A tryptophan on a helix near the start of the chain is the landmark of this site. The target is an endonuclease VII domain-containing protein from Mycobacteriales, and the binder is a nanobody that covers this helix, the loop before it and a short strand nearby.

The target sequence is MKNYGLTAEDYWKLYEHQRKINEANGLPGVCAICGKGKGLKKNLAVDHDHKTGYVRGLLETCCNRNVLGHLGDSIEALERAIEYLKNPPAFDVIGKVVAPIESGQGLDIRPETKEET

The starting nanobody is ELQLVESGGGLVQAGGSLTVSCAASGFTFPAIFMLWSRQAPGKERELVATIYDDGSTEYADTVKGRFTISRDNAKNTLYLQMNSLKPEDTAMYYCARLDLGDEITLFWGQGTQVTVSG

Here is the predicted structure of the unmutated complex.
Amino acid sequence: MKNYGLTAEDYWKLYEHQRKINEANGLPGVCAICGKGKGLKKNLAVDHDHKTGYVRGLLETCCNRNVLGHLGDSIEALERAIEYLKNPPAFDVIGKVVAPIESGQGLDIRPETKEET
Amino acid sequence: ELQLVESGGGLVQAGGSLTVSCAASGFTFPAIFMLWSRQAPGKERELVATIYDDGSTEYADTVKGRFTISRDNAKNTLYLQMNSLKPEDTAMYYCARLDLGDEITLFWGQGTQVTVSG
């Protein structure tokens, strides 16, 4: 283990810790973000802080690459994403409009309730 | 592509010996470690044995003194020699490799069944 700090025991402890937290939250896997991925068919990545090199946890590869990597490990970007989901700008600008794919017709125009919640 | 394929499992009598193997293919980066884990029906998966890049090894207390992990780097093959087998060693045995690639990732094989009749 001389060349690398991460031991198999450390990996196993981290894996079980994350699995148990997810289980308590009703999530089926190990990933610390999405709660998916058991490391059976889809591999789990060992995530690290690119500035310090410290191991942060085990993530499903898409969460590691496409969520954290794409957003540049930026807490600010992630906070903006949370705010986006909580307060979609469409609700303020155009109101609650059903997307064409979900309506099934694209020509179906329904009256909207004029009060906002 | 990147694969770990276990083999050598089977039925063995209590007190017997068996060697399981894990052939690695497609890997171009070094391994940080390789390991064997096992899972018996209805039980939690457990770490059995680990071999690190420097050749050092670690074993679970339940197998220490009976099992030996080794590797042949020229053949990209990991081995687990199992001696003095007990019925409680019955499990699906999985190898895994923590790869030092661009994304440090644990790869695992499909498993090989070891059944110890007693």

Every structure and outcome here comes from a prediction model and its scoring of the interface, with nothing measured in a lab. Numbering runs sequentially along each chain and follows no antibody scheme.

At the start, the binder's framework residues S37, R45 and L47 surround that tryptophan, target W12. CDR1 and CDR2 meet target Y4, T7 and A8, while CDR3 pairs its backbone with the target strand at L44 and V46. All mutations are in the binder. Each mutant is built on and compared with the reference, the best design so far.

What does Y52L do in CDR2? It ranks far worse than the start. The tyrosine rests against target T7 and hydrogen bonds to the backbone of target A8. Leucine has neither the ring nor the hydroxyl, and the model cannot place the mutant with confidence.

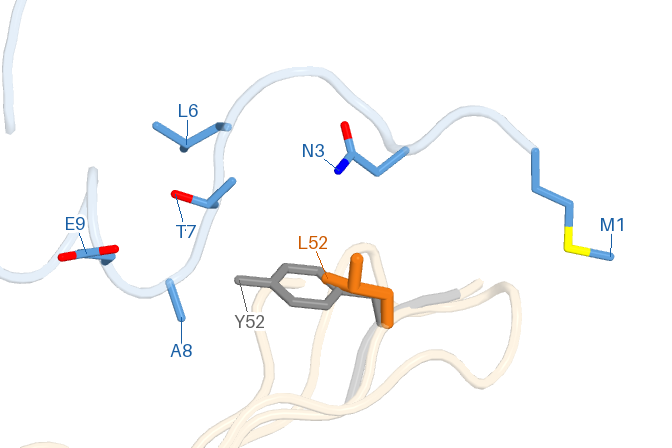
Y52L near target T7 and A8, with the old side chain in gray, the new one in orange and target residues in blue. Dashes in these pictures mark polar contacts in a single prediction; the text counts only contacts that most of the models share.

How does F33M/E103H fare? It is predicted to bind worse. Binder F33 lies against target T7 and A8, while binder E103 touches target A45, hydrogen bonds to N64 and forms a salt bridge with R65. An aromatic ring and a negative charge go together, and without a reliable pose neither loss can be singled out.

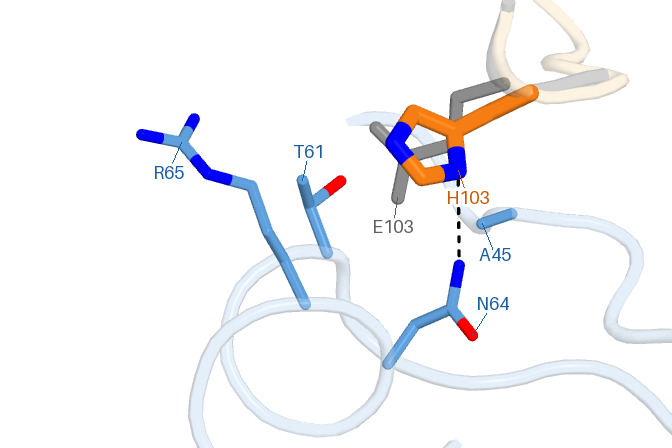
E103H beside target A45, N64 and R65.

What about E103N/T105I, both in CDR3? This pair ranks better and becomes the reference. Asparagine gives up the salt bridge to target R65 and only grazes that area. Where threonine touched target N43, isoleucine packs against target A45 and T61. The added nonpolar packing may outweigh the lost polar contacts, though the two mutations are not tested apart.

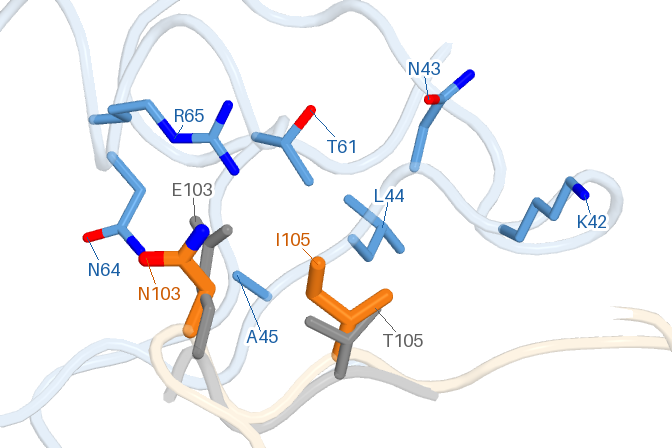
E103N/T105I among target N43, A45, T61, N64 and R65.

Suppose the change is F33W/E58D: what follows? It is computed to be strongly unfavorable. In the reference, binder F33 fits against target T7, A8 and Y11, and binder E58 forms a salt bridge with target K2. Tryptophan may be too bulky, or aspartate too short to reach the lysine, but no dependable pose emerges to settle it.

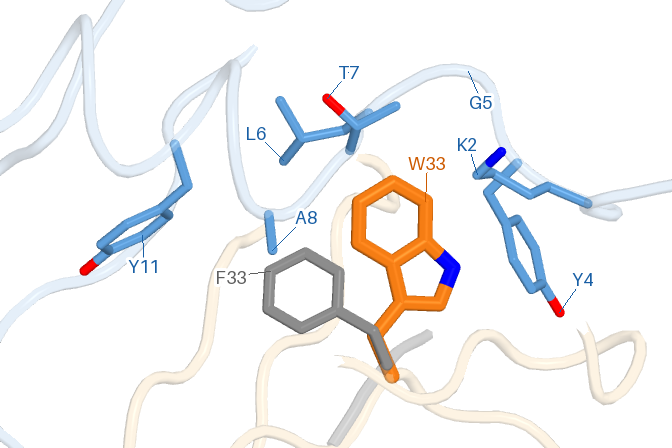
F33W laid onto the earlier design's pose, near target T7, A8 and Y11.

Where does Y52Q/D54L rank? Far worse than the reference. Binder Y52 here touches target K2 as well as T7 and A8, and binder D54 hydrogen bonds to the backbone of target M1 and K2. Glutamine lacks the flat ring and a leucine side chain cannot hydrogen bond, so CDR2 plausibly loses its hold at both positions. The mutant's placement is uncertain.

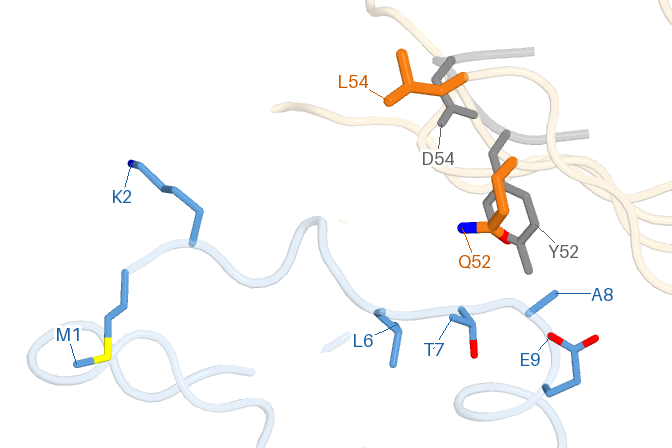
Y52Q/D54L with target M1, K2, T7 and A8.

What is the effect of S56G alone? A predicted loss. The serine only brushes target K2, and glycine keeps no lasting contact, so the contacts explain little. Glycine may make the CDR2 loop more flexible and its bound shape harder to hold.

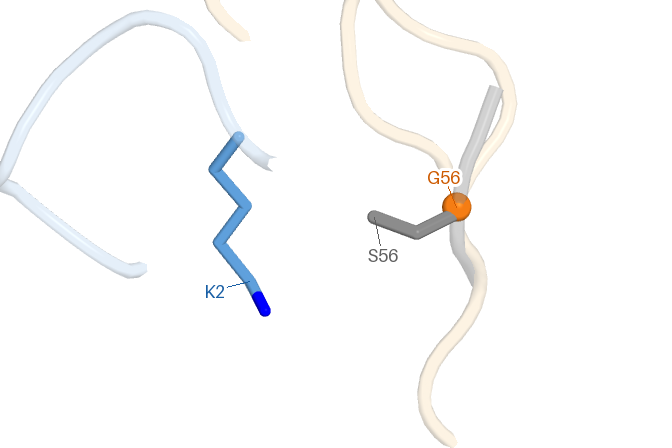
S56G next to target K2.

And if the mutations are Y52T/S56T? The mutant is far inferior by the score, with no trustworthy pose. Threonine at 52 has a hydroxyl, but probably too close to the main chain to reach the target's A8 backbone as tyrosine does. The effect of the extra methyl at 56, where serine scarcely meets target K2, cannot be separated out.

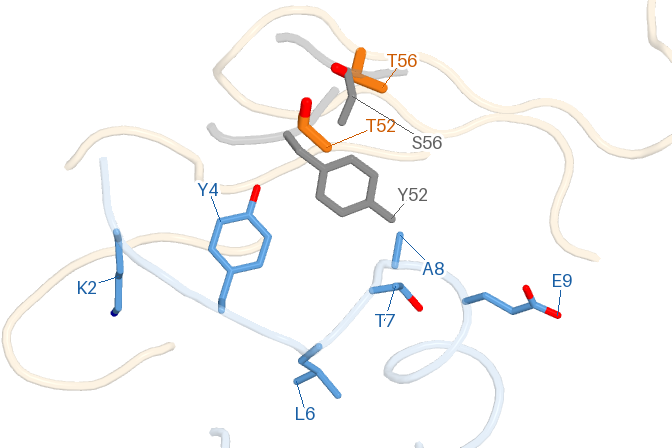
Y52T/S56T near target K2, T7 and A8.

What happens with Y52F? It is predicted to bind far worse, and the model finds no convincing complex. Phenylalanine keeps the ring that lay against target K2 and T7 and lacks only the hydroxyl. That points to the hydrogen bond with the target's A8 backbone as a key contribution of the tyrosine.

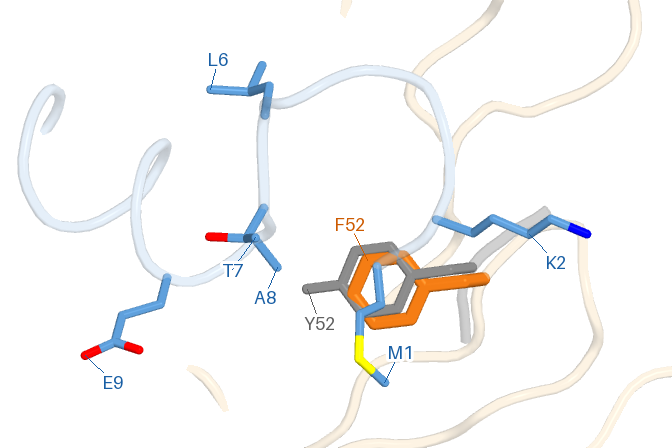
Y52F beside target K2, T7 and A8.

How does L106M in CDR3 compare? It is superior by the score and is carried forward. Both residues pack against target Y11 and make a backbone hydrogen bond with target L44, so the contacts do not explain the difference. The longer, unbranched methionine may simply settle more comfortably against the aromatic ring.

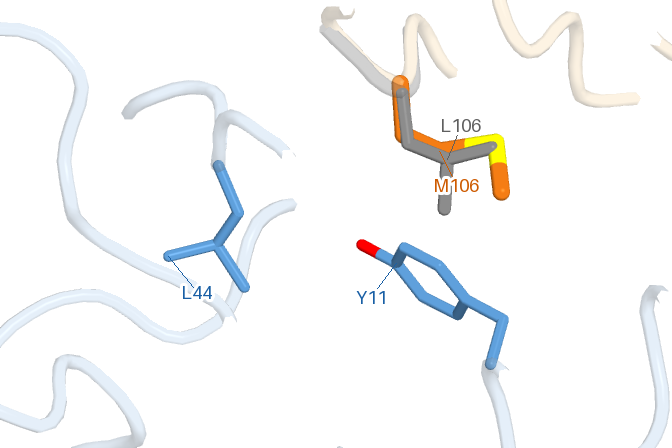
L106M with target Y11 and L44.

What comes of L100S/F107Y? It ranks about the same, and the reference stays. Serine loses the leucine's contact with target Y4, while tyrosine leans on target N43 just as phenylalanine did. Some CDR2 contacts with target M1, K2 and N3 also disappear. Either these changes matter little or their effects offset each other.

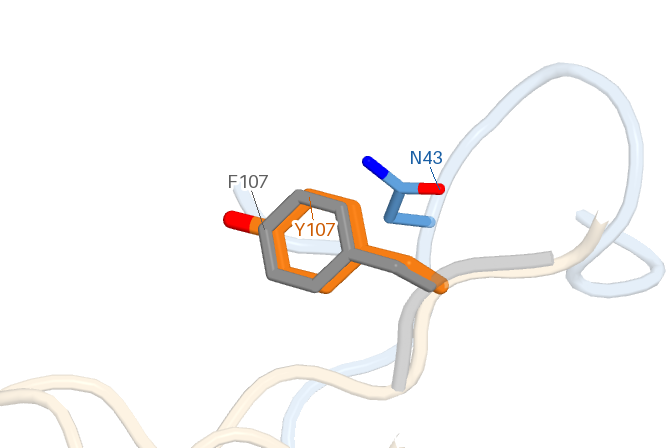
F107Y next to target N43.

What should we expect from D53P/I104S? It is computed to be favorable, and both mutations join the reference. Proline trades the aspartate's hydrogen bonds to target N3 for packing across target M1, N3 and Y4. Binder D54 shifts from target M1 and K2 to hydrogen bond with N3, and binder Y52 lets go of target K2. At 104, serine loses the packing on target V46 but keeps the backbone hydrogen bond. Proline may steady CDR2 in a useful shape, although the credit belongs to the pair.

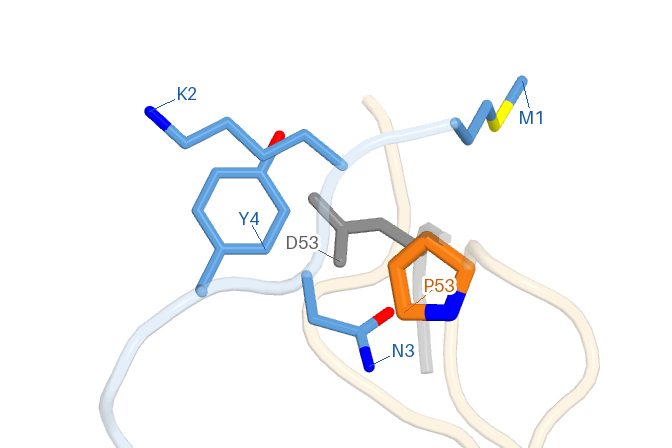
D53P among target M1, K2, N3 and Y4.

Which way does Y52F/S104A go? It brings a large predicted loss. Alanine preserves the backbone bond to target V46, whereas phenylalanine loses the bond to target A8 and only skims that residue and T7. Binder P53 also comes away from target N3 and Y4, and binder L35 from target W12. Given its earlier result alone, Y52F is the likelier cause.

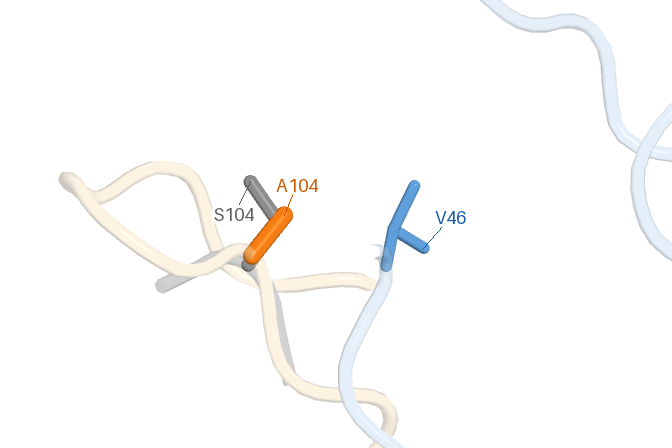
S104A beside target V46.

What does the model make of L98F/L100I? It ranks the mutant far worse and cannot dock it convincingly. Binder L98 packs against target V46, and binder L100 against target Y4. Since position 100 accepted serine in an earlier pair, suspicion falls on 98, where a rigid ring may not fit the leucine's space.

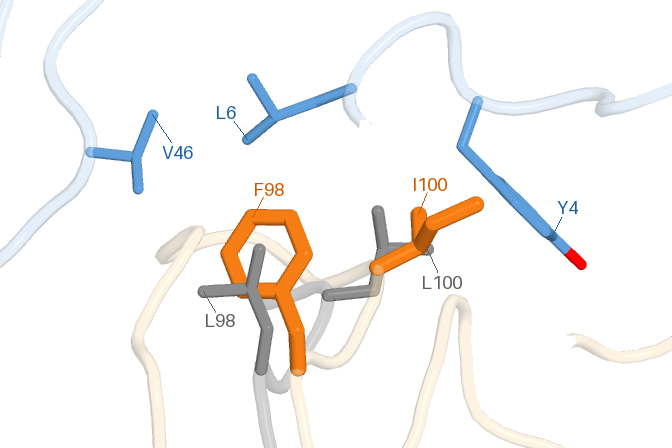
L98F/L100I with target Y4, L6 and V46.

And L98V by itself? It is predicted to bind far worse, again with no secure pose. Valine is nonpolar like leucine, but shorter and branched closer to the backbone, so it may fall short of target V46. Together with the previous mutant, this suggests that length and shape matter here as well as hydrophobicity.

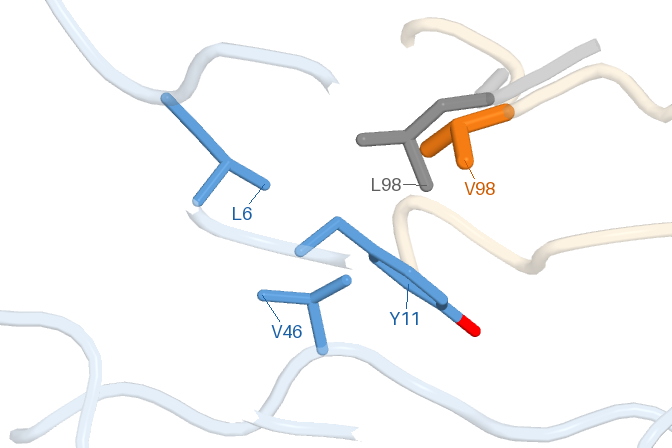
L98V near target L6, Y11 and V46.

How does I32D/Y52S turn out? It is computed to be highly unfavorable. Aspartate puts a charge where binder I32 offered a nonpolar surface to target Y4, and serine is probably too small to replace the tyrosine at target T7 and A8. Either could do harm, and the predicted complex is too uncertain to divide the blame.

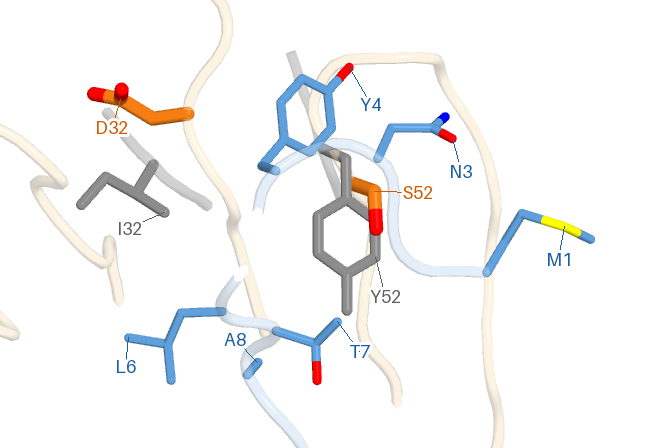
I32D/Y52S beside target Y4, T7 and A8.

What results from F33I/Y52H? A large predicted loss, with the binder's position unresolved. Binder F33 now spreads over target L6, T7 and A8, a stretch that a branched isoleucine may cover poorly. Histidine is aromatic and can hydrogen bond, but it has less reach than tyrosine toward the target's A8 backbone.

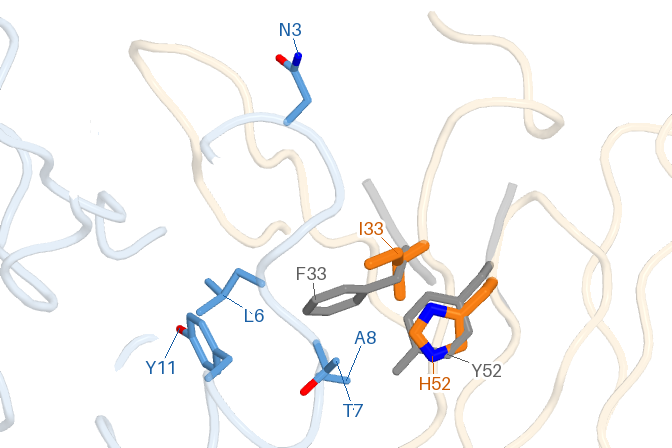
F33I/Y52H with target L6, T7, A8 and Y11.

Where does M106A leave the design? It is far inferior by the score. Alanine still touches target Y11 and keeps the backbone bond to target L44, but binder I32, L35 and P53 lose contact with target Y4, W12 and N3, respectively. A new salt bridge from binder E44 to target K20 does not make up for it. A long side chain at 106 seems to help seat the whole nanobody.

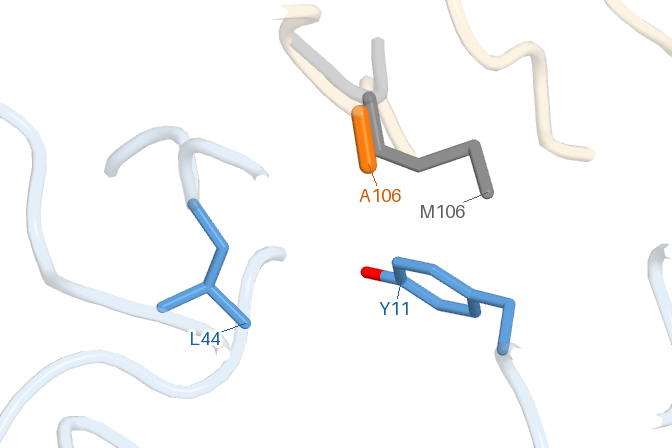
M106A next to target Y11 and L44.

What does Y52F do alone on the present reference? It ranks far worse. The ring still lies against target T7, but the hydrogen bond to target A8 is gone, as are the bonds from binder D54 to target N3 and the packing of binder L35 on target W12. The hydroxyl appears to position its neighbors as well as making its own bond.

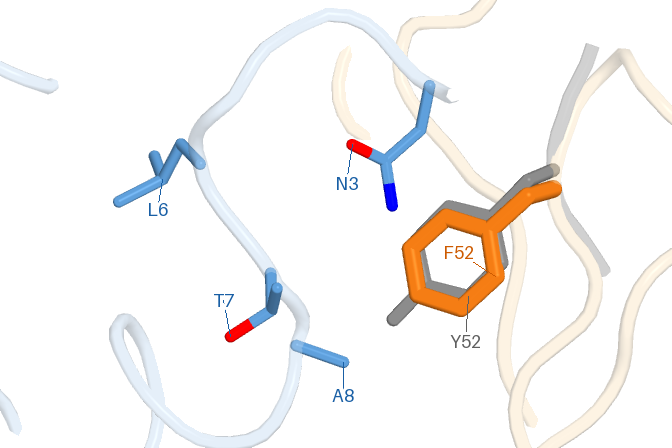
Y52F among target N3, L6, T7 and A8.

What is the verdict on F33D/F107L? It is predicted to bind far worse, and no credible pose is found. Aspartate replaces the ring on target L6, T7 and A8 with a charge that would be costly to bury, while leucine removes the ring that meets target N43. Their separate shares are unknown.

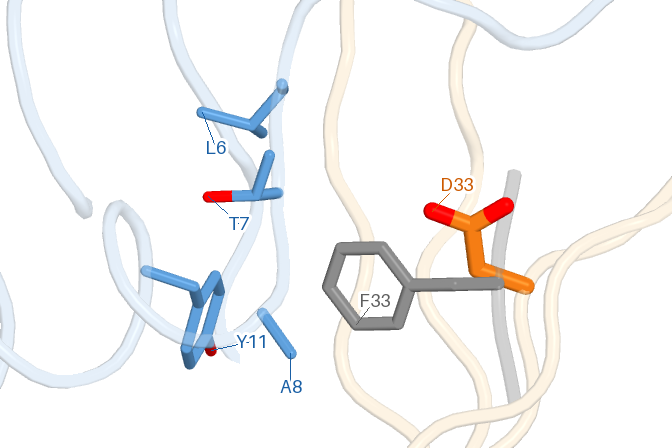
F33D laid onto the earlier design's pose, near target L6, T7 and A8.

The best design of the series carries D53P/E103N/I104S/T105I/L106M. It ranks far better than the start, and its interface is predicted with moderate confidence.

Its sequence is ELQLVESGGGLVQAGGSLTVSCAASGFTFPAIFMLWSRQAPGKERELVATIYPDGSTEYADTVKGRFTISRDNAKNTLYLQMNSLKPEDTAMYYCARLDLGDNSIMFWGQGTQVTVSG

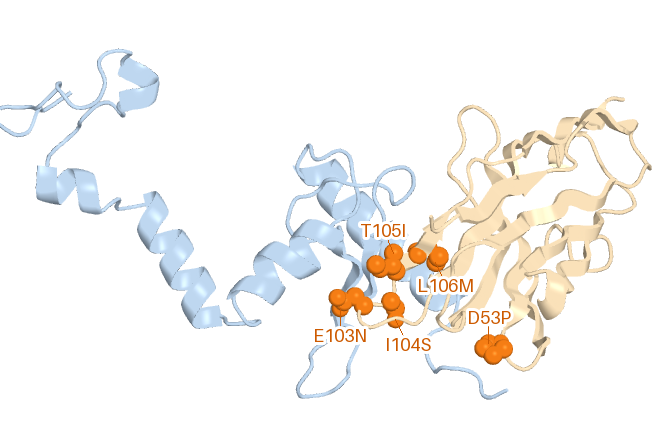
The whole final complex, with the target in pale blue, the binder in pale orange and side chains that differ from the start as orange spheres.

So what does this target want from a binder? The predictions most clearly favor tyrosine at 52, with its ring on target T7 and its hydroxyl at the backbone of target A8. They favor leucine at 98 against target V46, and a long nonpolar side chain at 106 against target Y11, with methionine ahead of leucine. Phenylalanine at 33 also looks worth keeping, though it is only ever changed alongside another residue.

The favored design pairs its CDR3 backbone with target L44 and V46. It combines asparagine at 103 with isoleucine at 105, and proline at 53 with serine at 104, while binder D54 and S56 hydrogen bond to target N3. Binder L35, S37, R45, L47 and W108 enclose target W12, an arrangement no mutant tests directly. The predictions argue against replacing the tyrosine at 52, even with phenylalanine, against shortening 98 or 106, and against glycine at 56. With less certainty, they also discourage a ring at 98 and a negative charge at 32 or 33.